Biochemist: The target is a DUF503 domain-containing protein from Anaerolineaceae, possibly a single domain of it.

Target sequence: MVIGILTLHIEIPGCRSLKEKRSQIKPVLTRLHREFNLSTAELDLQDHRSQAVIGAALLTSDRNVAQASLMNVLTYFENHWPDLPVLQHQIELI

Starting nanobody, numbered sequentially along the chain: EVQLVESGGGVVQPGGSLRLSCVASRIILSLSSNAWYRQTPGNQRDWLATINTYGRLYYADSVKGRFTVSRDNAKNTVYLQMNSLRPEDTALYYCRDVENDYWGQGTLVTVSS

Co-folded model of the target and the binder:
Amino acid sequence: MVIGILTLHIEIPGCRSLKEKRSQIKPVLTRLHREFNLSTAELDLQDHRSQAVIGAALLTSDRNVAQASLMNVLTYFENHWPDLPVLQHQIELI
Amino acid sequence: EVQLVESGGGVVQPGGSLRLSCVASRIILSLSSNAWYRQTPGNQRDWLATINTYGRLYYADSVKGRFTVSRDNAKNTVYLQMNSLRPEDTALYYCRDVENDYWGQGTLVTVSS
């Protein structure tokens, strides 16, 4: 049993309020959930007006499948939201 | 007493080039993402470019193809190469350590004939 977790620390440049940030982040979380059939959430920096930490998690029996799937999520995010810089990312397999 | 010091600003004709530098002290720039912003009077700072901790580059549409961000880790310096400058690029330019929210004092770029 493998739990894979992708963590993305991102910037939303020019974002000035938490309301504006939520309106930008919510569609991202919804689309990643739908596109990859995995759990998504905002994990940290909820009170930061222009940065966020978002996560995606999946359960599988194969570490290589988990790693590859989460790398696909990262690539998909970077391709579809090139205006949201990924400051750092982490993949953790438990 | 972290400091970020921008330099390289000046007066240039339209179509010209400038290279801005941002030298950091008391922090290591490569352990964070580094970004360039600019500001005109009466407006908020506009994001231009970011280089993240593993060297991936991001650009605002307004400067894509004209500006290039880079970093020299040995000199603890981040650069902004600005080509094909236009009068609307006239602004005060700032560098930023993004994760720690440190800002420089800015360097002025004036593009005029």

Structural biologist: Every structure and outcome here is a model's prediction, and none is an experimental measurement.

Biochemist: Does threonine in place of Val98, in the binder's CDR3, weaken predicted binding?

Structural biologist: Yes, it is predicted to be weaker. Val98 rests against the target's Leu87, and its backbone hydrogen-bonds to the target's Gln51. Threonine has a similar shape but trades a methyl for a hydroxyl, which probably suits a leucine neighbor less well. The variant has no reliable docked position, so the starting design remains the baseline.

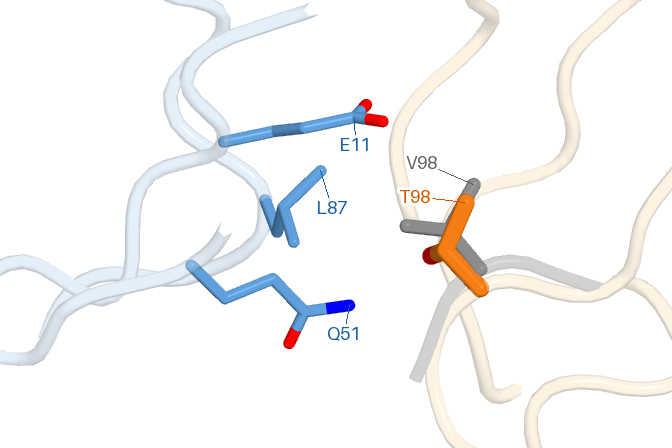
Threonine in place of Val98, overlaid on the baseline pose near target Glu11, Gln51 and Leu87, with the old side chain gray, the new one orange and target residues blue. Throughout, dashed lines are the polar contacts of just the one model drawn; a bond that most other predictions lack is treated as absent in the text.

Biochemist: Say we put phenylalanine in place of Glu99, next along CDR3. Gain, loss or no real change?

Structural biologist: A predicted loss. Glu99 also lies against the target's Leu87. A hydrophobic replacement sounds reasonable there, but the model cannot place this variant with confidence. The rigid ring may fit poorly.

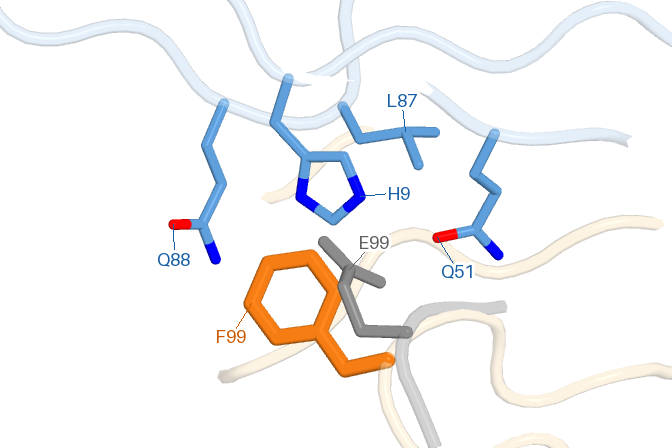
Phenylalanine in place of Glu99, overlaid on the baseline pose near target His9, Gln51, Leu87 and Gln88.

Biochemist: Are asparagines in place of both Thr53 and Tyr54, in CDR2, expected to enhance or reduce affinity?

Structural biologist: They are expected to reduce it. Thr53 touches the target's Gln88, while Tyr54 both packs against and hydrogen-bonds to the target's His89. The asparagines may supply too little packing surface, but no clear pose emerges, and either could be responsible.

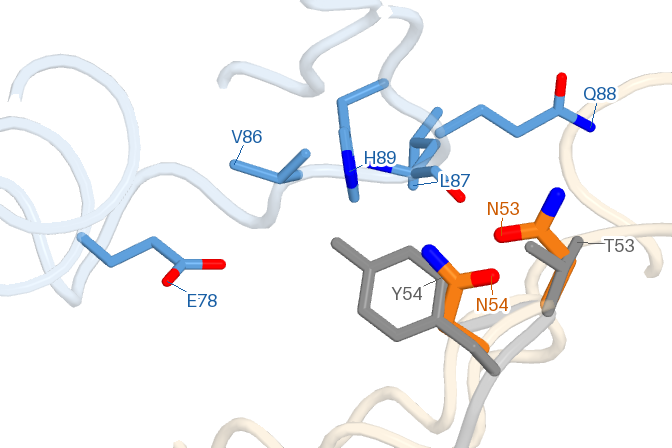
Asparagines in place of Thr53 and Tyr54, overlaid on the baseline pose near target Leu87, Gln88 and His89.

Biochemist: Is arginine in place of Thr50, also in CDR2, an upgrade or a downgrade?

Structural biologist: A predicted downgrade, with the docking left uncertain. Thr50 sits against the target's Pro85. I suspect a long, charged side chain is hard to accommodate where a compact one meets the proline ring.

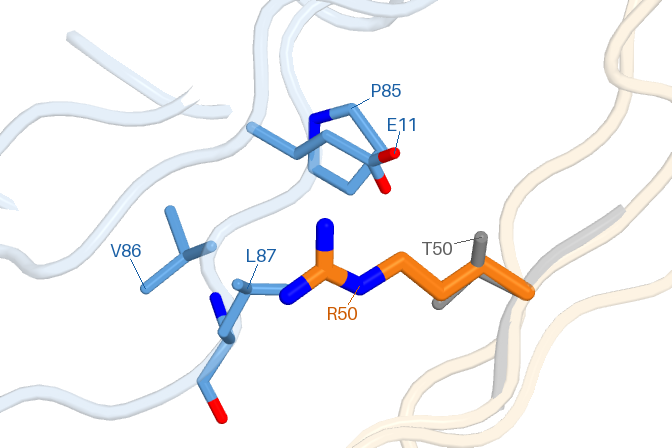
Arginine in place of Thr50, overlaid on the baseline pose near target Glu11, Pro85, Val86 and Leu87.

Biochemist: Is the interaction likely to be reinforced by phenylalanine in place of Tyr58 in CDR2, plus histidine in place of Arg96 in CDR3?

Structural biologist: No, it is likely undermined. Tyr58 packs against the target's Pro85 and hydrogen-bonds to the backbone of its Val86, while Arg96 forms a salt bridge with its Glu11. Phenylalanine lacks the hydroxyl, and histidine is shorter and mostly uncharged. Either could matter, and there is no dependable pose to inspect.

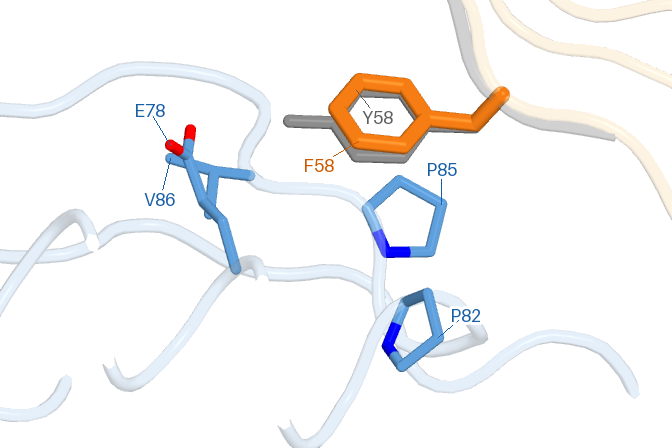
Phenylalanine in place of Tyr58, overlaid on the baseline pose near target Glu78, Pro85 and Val86.

Biochemist: Can you tell me whether tyrosine in place of Glu99 makes a weaker binder?

Structural biologist: It does in the prediction, and again the complex is poorly defined. Like phenylalanine, tyrosine puts a ring where glutamate meets the target's Leu87. The added hydroxyl brings no rescue, which suggests that aromatic shape or bulk is the difficulty.

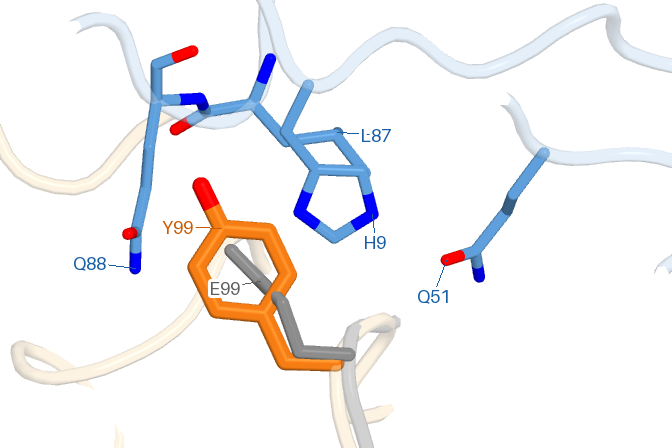
Tyrosine in place of Glu99, overlaid on the baseline pose near target His9, Gln51, Leu87 and Gln88.

Biochemist: Suppose we have valine in place of Ser33, in CDR1. Does binding gain, lose or hold steady?

Structural biologist: It loses, according to the model, which finds no convincing pose. Ser33 touches the target's Leu87 and hydrogen-bonds to that residue's backbone. Valine has no hydroxyl and adds a branch close to the main chain, so it may crowd a tight spot.

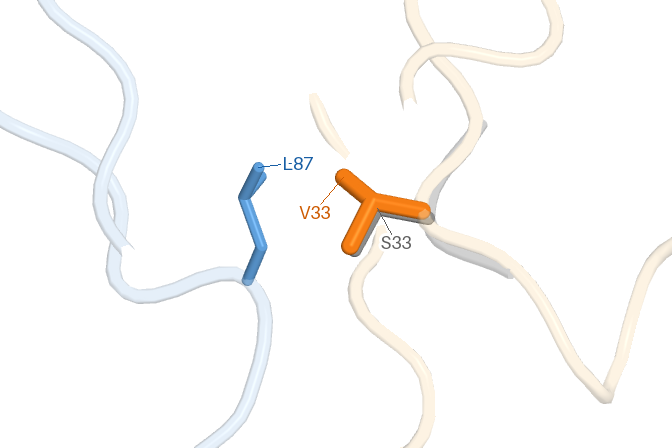
Valine in place of Ser33, overlaid on the baseline pose beside target Leu87.

Biochemist: Should lysine in place of Thr53, with phenylalanine in place of Tyr58, raise or lower affinity?

Structural biologist: It is expected to lower it. A flexible, charged chain replaces the threonine beside the target's Gln88, and position 58 loses the hydroxyl that presumably reaches the backbone of the target's Val86. The variant's placement is unresolved, and I can't divide the blame.

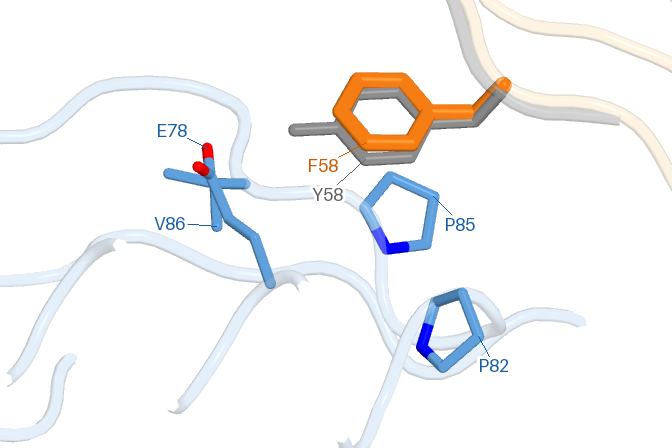
Phenylalanine in place of Tyr58, overlaid on the baseline pose near target Glu78, Pro82, Pro85 and Val86.

Biochemist: How about leucine in place of Ser33 and valine in place of Asn52, in CDR2: upgrade or downgrade?

Structural biologist: A computed downgrade. Both original residues touch the target's Leu87 and hydrogen-bond to its strand edge or adjoining loop, Ser33 at the Leu87 backbone and Asn52 at the Val86 backbone. Hydrocarbon side chains cannot make such bonds, and leucine adds bulk. Either could explain it, though no trustworthy pose confirms that.

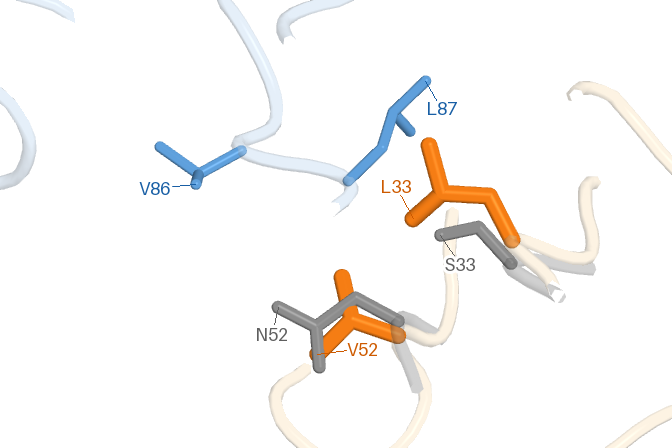
Leucine in place of Ser33 and valine in place of Asn52, overlaid on the baseline pose near target Val86 and Leu87.

Biochemist: Would threonine in place of Ser33, with isoleucine in place of Tyr54, be likely to reinforce the interaction?

Structural biologist: No, more likely to undermine it, and the binder's position is uncertain. Threonine keeps a hydroxyl but adds a branch beside the target's Leu87. Isoleucine cannot reproduce tyrosine's hydrogen bond to the target's His89. Their effects can't be separated.

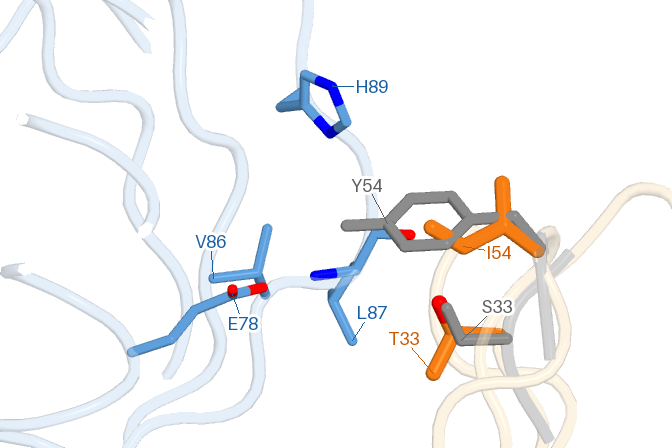
Threonine in place of Ser33 and isoleucine in place of Tyr54, overlaid on the baseline pose near target Leu87 and His89.

Biochemist: Does valine in place of Tyr54, on its own, weaken the binder?

Structural biologist: Yes, predicted binding is weaker. Valine is short and nonpolar, so it may lack the reach to engage the target's His89 as tyrosine does. That is an inference, since the model settles on no pose.

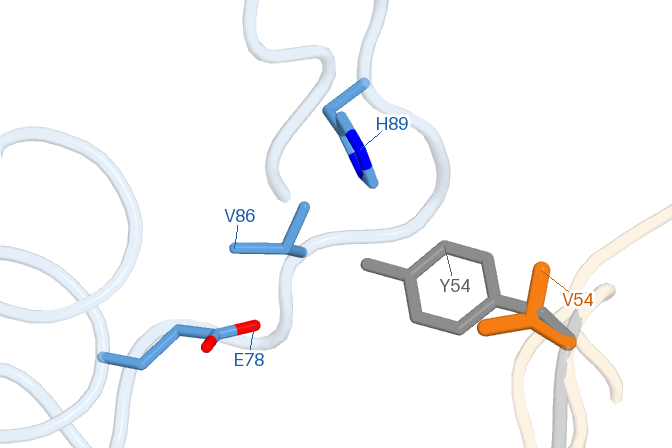
Valine in place of Tyr54, overlaid on the baseline pose near target Glu78, Val86 and His89.

Biochemist: Take proline in place of Leu31, in CDR1. Gain, loss or no real change?

Structural biologist: A predicted gain, and this becomes the baseline. Leu31 only grazes the target's Gln88, and proline makes no lasting contact. Elsewhere, Thr50 gains a hydrogen bond to the target's Glu11, Thr53 gains one to its Leu87 backbone, and Tyr54 packs against its Gln88, while Ser33 loses its bond to the Leu87 backbone. Proline restricts the main chain, so it may help indirectly by shaping the loop.

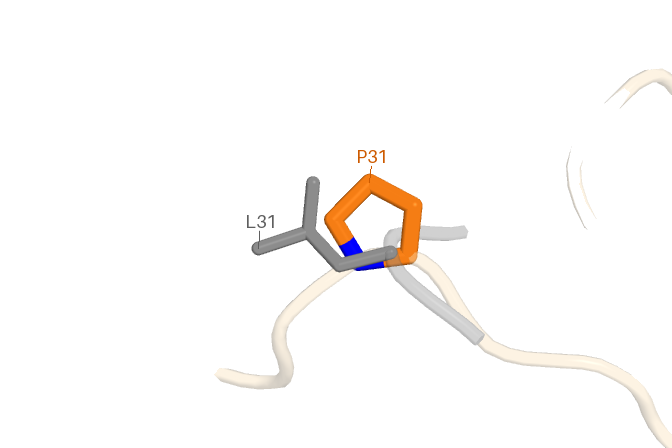
Proline in place of Leu31, with no target residue close enough to be drawn.

Biochemist: Is alanine in place of Ser33, together with leucine in place of Glu99, expected to enhance or reduce affinity?

Structural biologist: To enhance it, and both mutations carry forward. Ser33 now only brushes the target's Leu87, whereas alanine packs against it. Leu99 keeps the Leu87 contact and adds the target's Gln88. Tyr54 gains a hydrogen bond to the target's Glu78 but loses its Gln88 packing and a bond to the His89 backbone, and Thr50 loses its Glu11 bond. Nonpolar groups of modest size plausibly suit Leu87, though neither mutation can claim the credit alone.

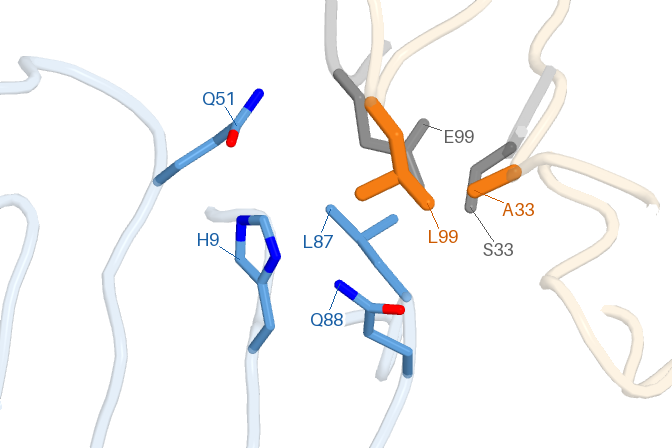
Alanine in place of Ser33 and leucine in place of Glu99, near target His9, Gln51, Leu87 and Gln88.

Biochemist: Is glutamate in place of Tyr54, with aspartate in place of Gly55 in CDR2, an upgrade or a downgrade?

Structural biologist: A large predicted upgrade, making it the new baseline. Glu54 still packs against the target's His89 but gives up tyrosine's hydrogen bond to its Glu78. Neither glycine nor aspartate at 55 makes steady contact. Framework Trp47 gains packing on the target's Asp83, and Tyr58 on its Glu78. Meanwhile Arg56 loses packing on that glutamate, and hydrogen bonds disappear from binder Gln44 to target Arg16 and from Thr53 to the target's Leu87 backbone. These contacts don't explain so large a gain; the pair may alter the loop's shape or electrostatics.

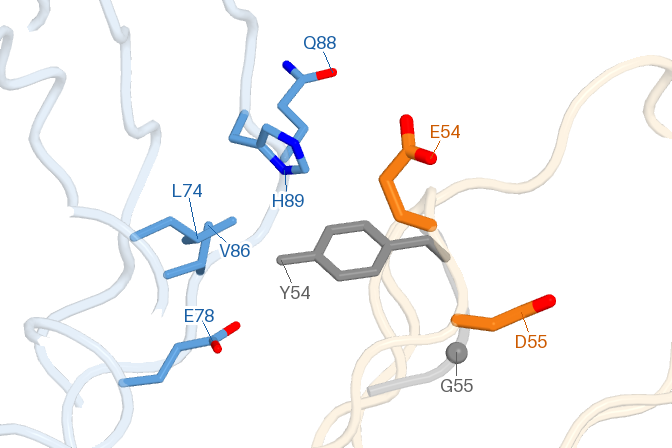
Glutamate in place of Tyr54 and aspartate in place of Gly55, near target Leu74, Glu78, Gln88 and His89.

Biochemist: Is methionine in place of Arg96 likely to reinforce the interaction?

Structural biologist: No, it is predicted to undermine it severely. The salt bridge with the target's Glu11 disappears, and methionine finds no stable contact. Glu54 also comes off the target's His89, although Thr53 regains a bond to its Leu87 backbone. Methionine is long but neutral, so this lone mutation suggests that arginine's charge pairing matters.

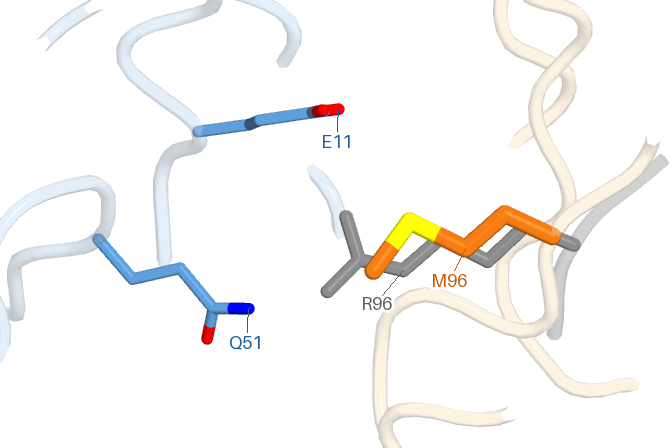
Methionine in place of Arg96, near target Glu11 and Gln51.

Biochemist: Do methionine in place of Asn52 and histidine in place of Glu54 make for a weaker binder?

Structural biologist: Yes, much weaker in the prediction, with no credible pose. Asn52 hydrogen-bonds to the backbone of the target's Val86 and nestles against its Val86 and Leu87. Methionine lacks that amide, and histidine removes the negative charge beside the target's His89. Either loss may contribute.

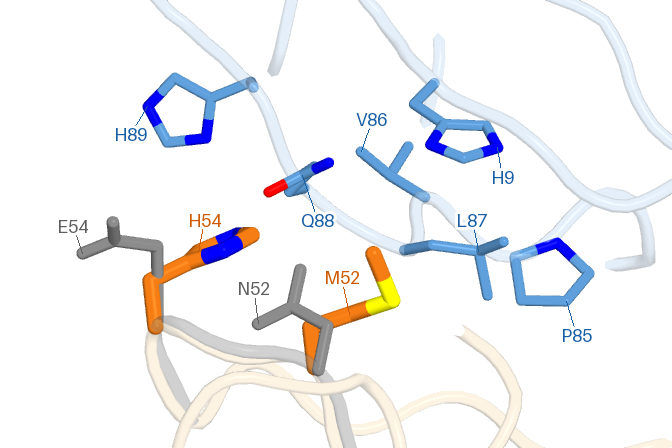
Methionine in place of Asn52 and histidine in place of Glu54, overlaid on the baseline pose near target Val86, Leu87 and His89.

Biochemist: Say we have tyrosine in place of Glu54 and lysine in place of Arg56, in CDR2. Gain, loss or neither?

Structural biologist: A large predicted loss. Tyr54 packs against the target's His89 and hydrogen-bonds to it and to Glu78. But Arg56 has a salt bridge with the target's Glu78 and packs against its Leu74, whereas lysine merely touches Glu78. Trp47 and Tyr58 lose their recently gained packing, while Thr53 and Tyr58 gain bonds to the target's backbone. Added hydrogen bonds evidently don't compensate, perhaps for the salt bridge, though neither mutation is isolated.

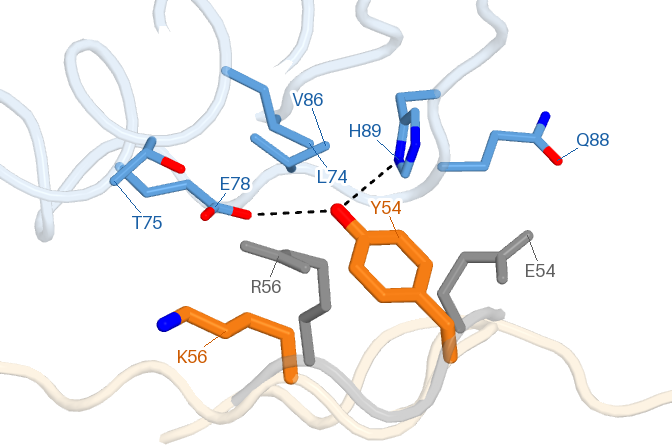
Tyrosine in place of Glu54 and lysine in place of Arg56, near target Leu74, Glu78 and His89.

Biochemist: Would you expect phenylalanine in place of Tyr58, with tyrosine in place of Arg96, to enhance or reduce affinity?

Structural biologist: The prediction is a sharp reduction. Phe58 still packs against the target's Pro85 and Val86 but loses both the hydrogen bond and the packing with its Glu78. Tyr96 forfeits the salt bridge to the target's Glu11 and only skims its Gln51. Thr50 and Val98 pick up Glu11 contacts and Thr53 bonds to the target's Leu87 backbone, but Glu54 leaves its His89. Losing partners for both glutamates is a plausible cause.

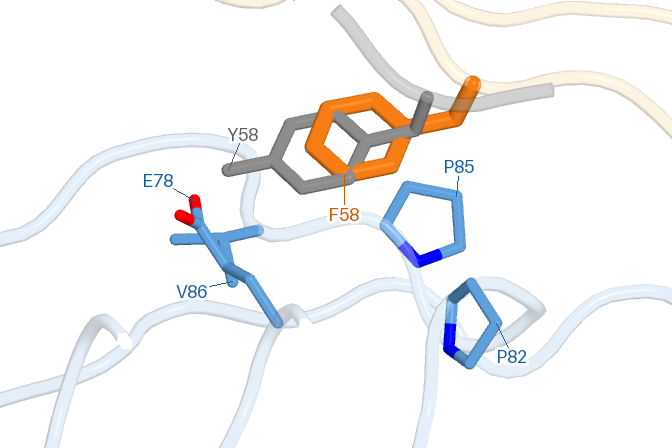
Phenylalanine in place of Tyr58, near target Glu78, Pro82, Pro85 and Val86.

Biochemist: And tyrosine in place of Arg56, with lysine in place of Tyr58: upgrade or downgrade?

Structural biologist: A steep predicted downgrade, and the docking becomes unreliable. Both original residues engage the target's Glu78, and Tyr58 also covers its Pro85 and Val86. The variant still offers a ring and a positive charge, but in exchanged positions, so their placement probably matters.

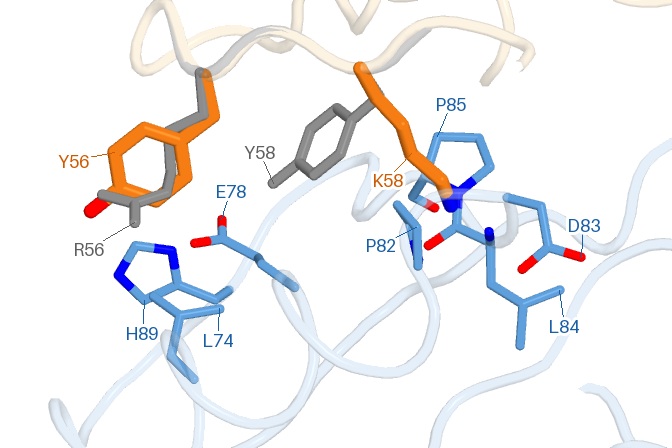
Tyrosine in place of Arg56 and lysine in place of Tyr58, overlaid on the baseline pose near target Leu74, Glu78 and Pro85.

Biochemist: Which design comes out best overall?

Structural biologist: The one carrying Pro31, Ala33, Glu54, Asp55 and Leu99. It is predicted to bind far better than the start, with a confidently modelled interface.

Its sequence: EVQLVESGGGVVQPGGSLRLSCVASRIILSPSANAWYRQTPGNQRDWLATINTEDRLYYADSVKGRFTVSRDNAKNTVYLQMNSLRPEDTALYYCRDVLNDYWGQGTLVTVSS

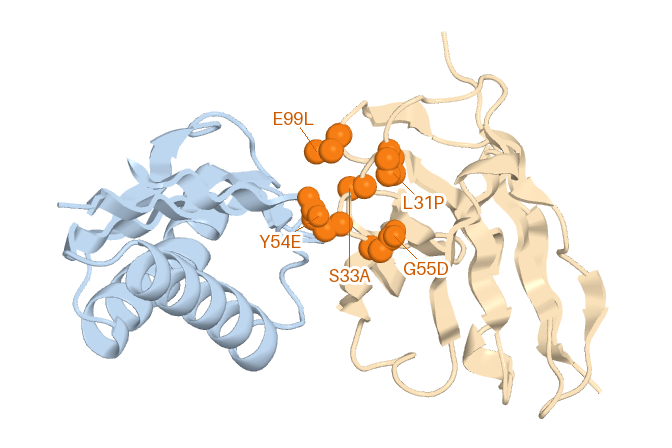
The whole final complex, with the target pale blue, the binder pale orange and side chains that differ from the start as orange spheres.

Biochemist: What does this target want from a binder?

Structural biologist: The predictions favor close packing along the target's Pro85, Val86 and Leu87, with partners for its glutamates. The binder's Ala33, Val98 and Leu99 surround Leu87, while Trp47, Thr50 and Tyr58 cover Pro85. Asn52 hydrogen-bonds to the Val86 backbone, and Thr53 pairs backbone to backbone with Leu87. The target's Glu11 takes a salt bridge from Arg96 and a hydrogen bond from framework Tyr37, and its Glu78 takes the same from Arg56 and Tyr58.

The predictions also favor proline at binder position 31 and the Glu54 and Asp55 pair, although of these only Glu54 steadily touches the target, at His89. They disfavor branched residues at 33, arginine at 50, valine at 54, threonine at 98, aromatic rings at 99 and loss of Arg96. On weaker evidence, from paired mutations only, they favor keeping Asn52, Thr53, Arg56 and Tyr58.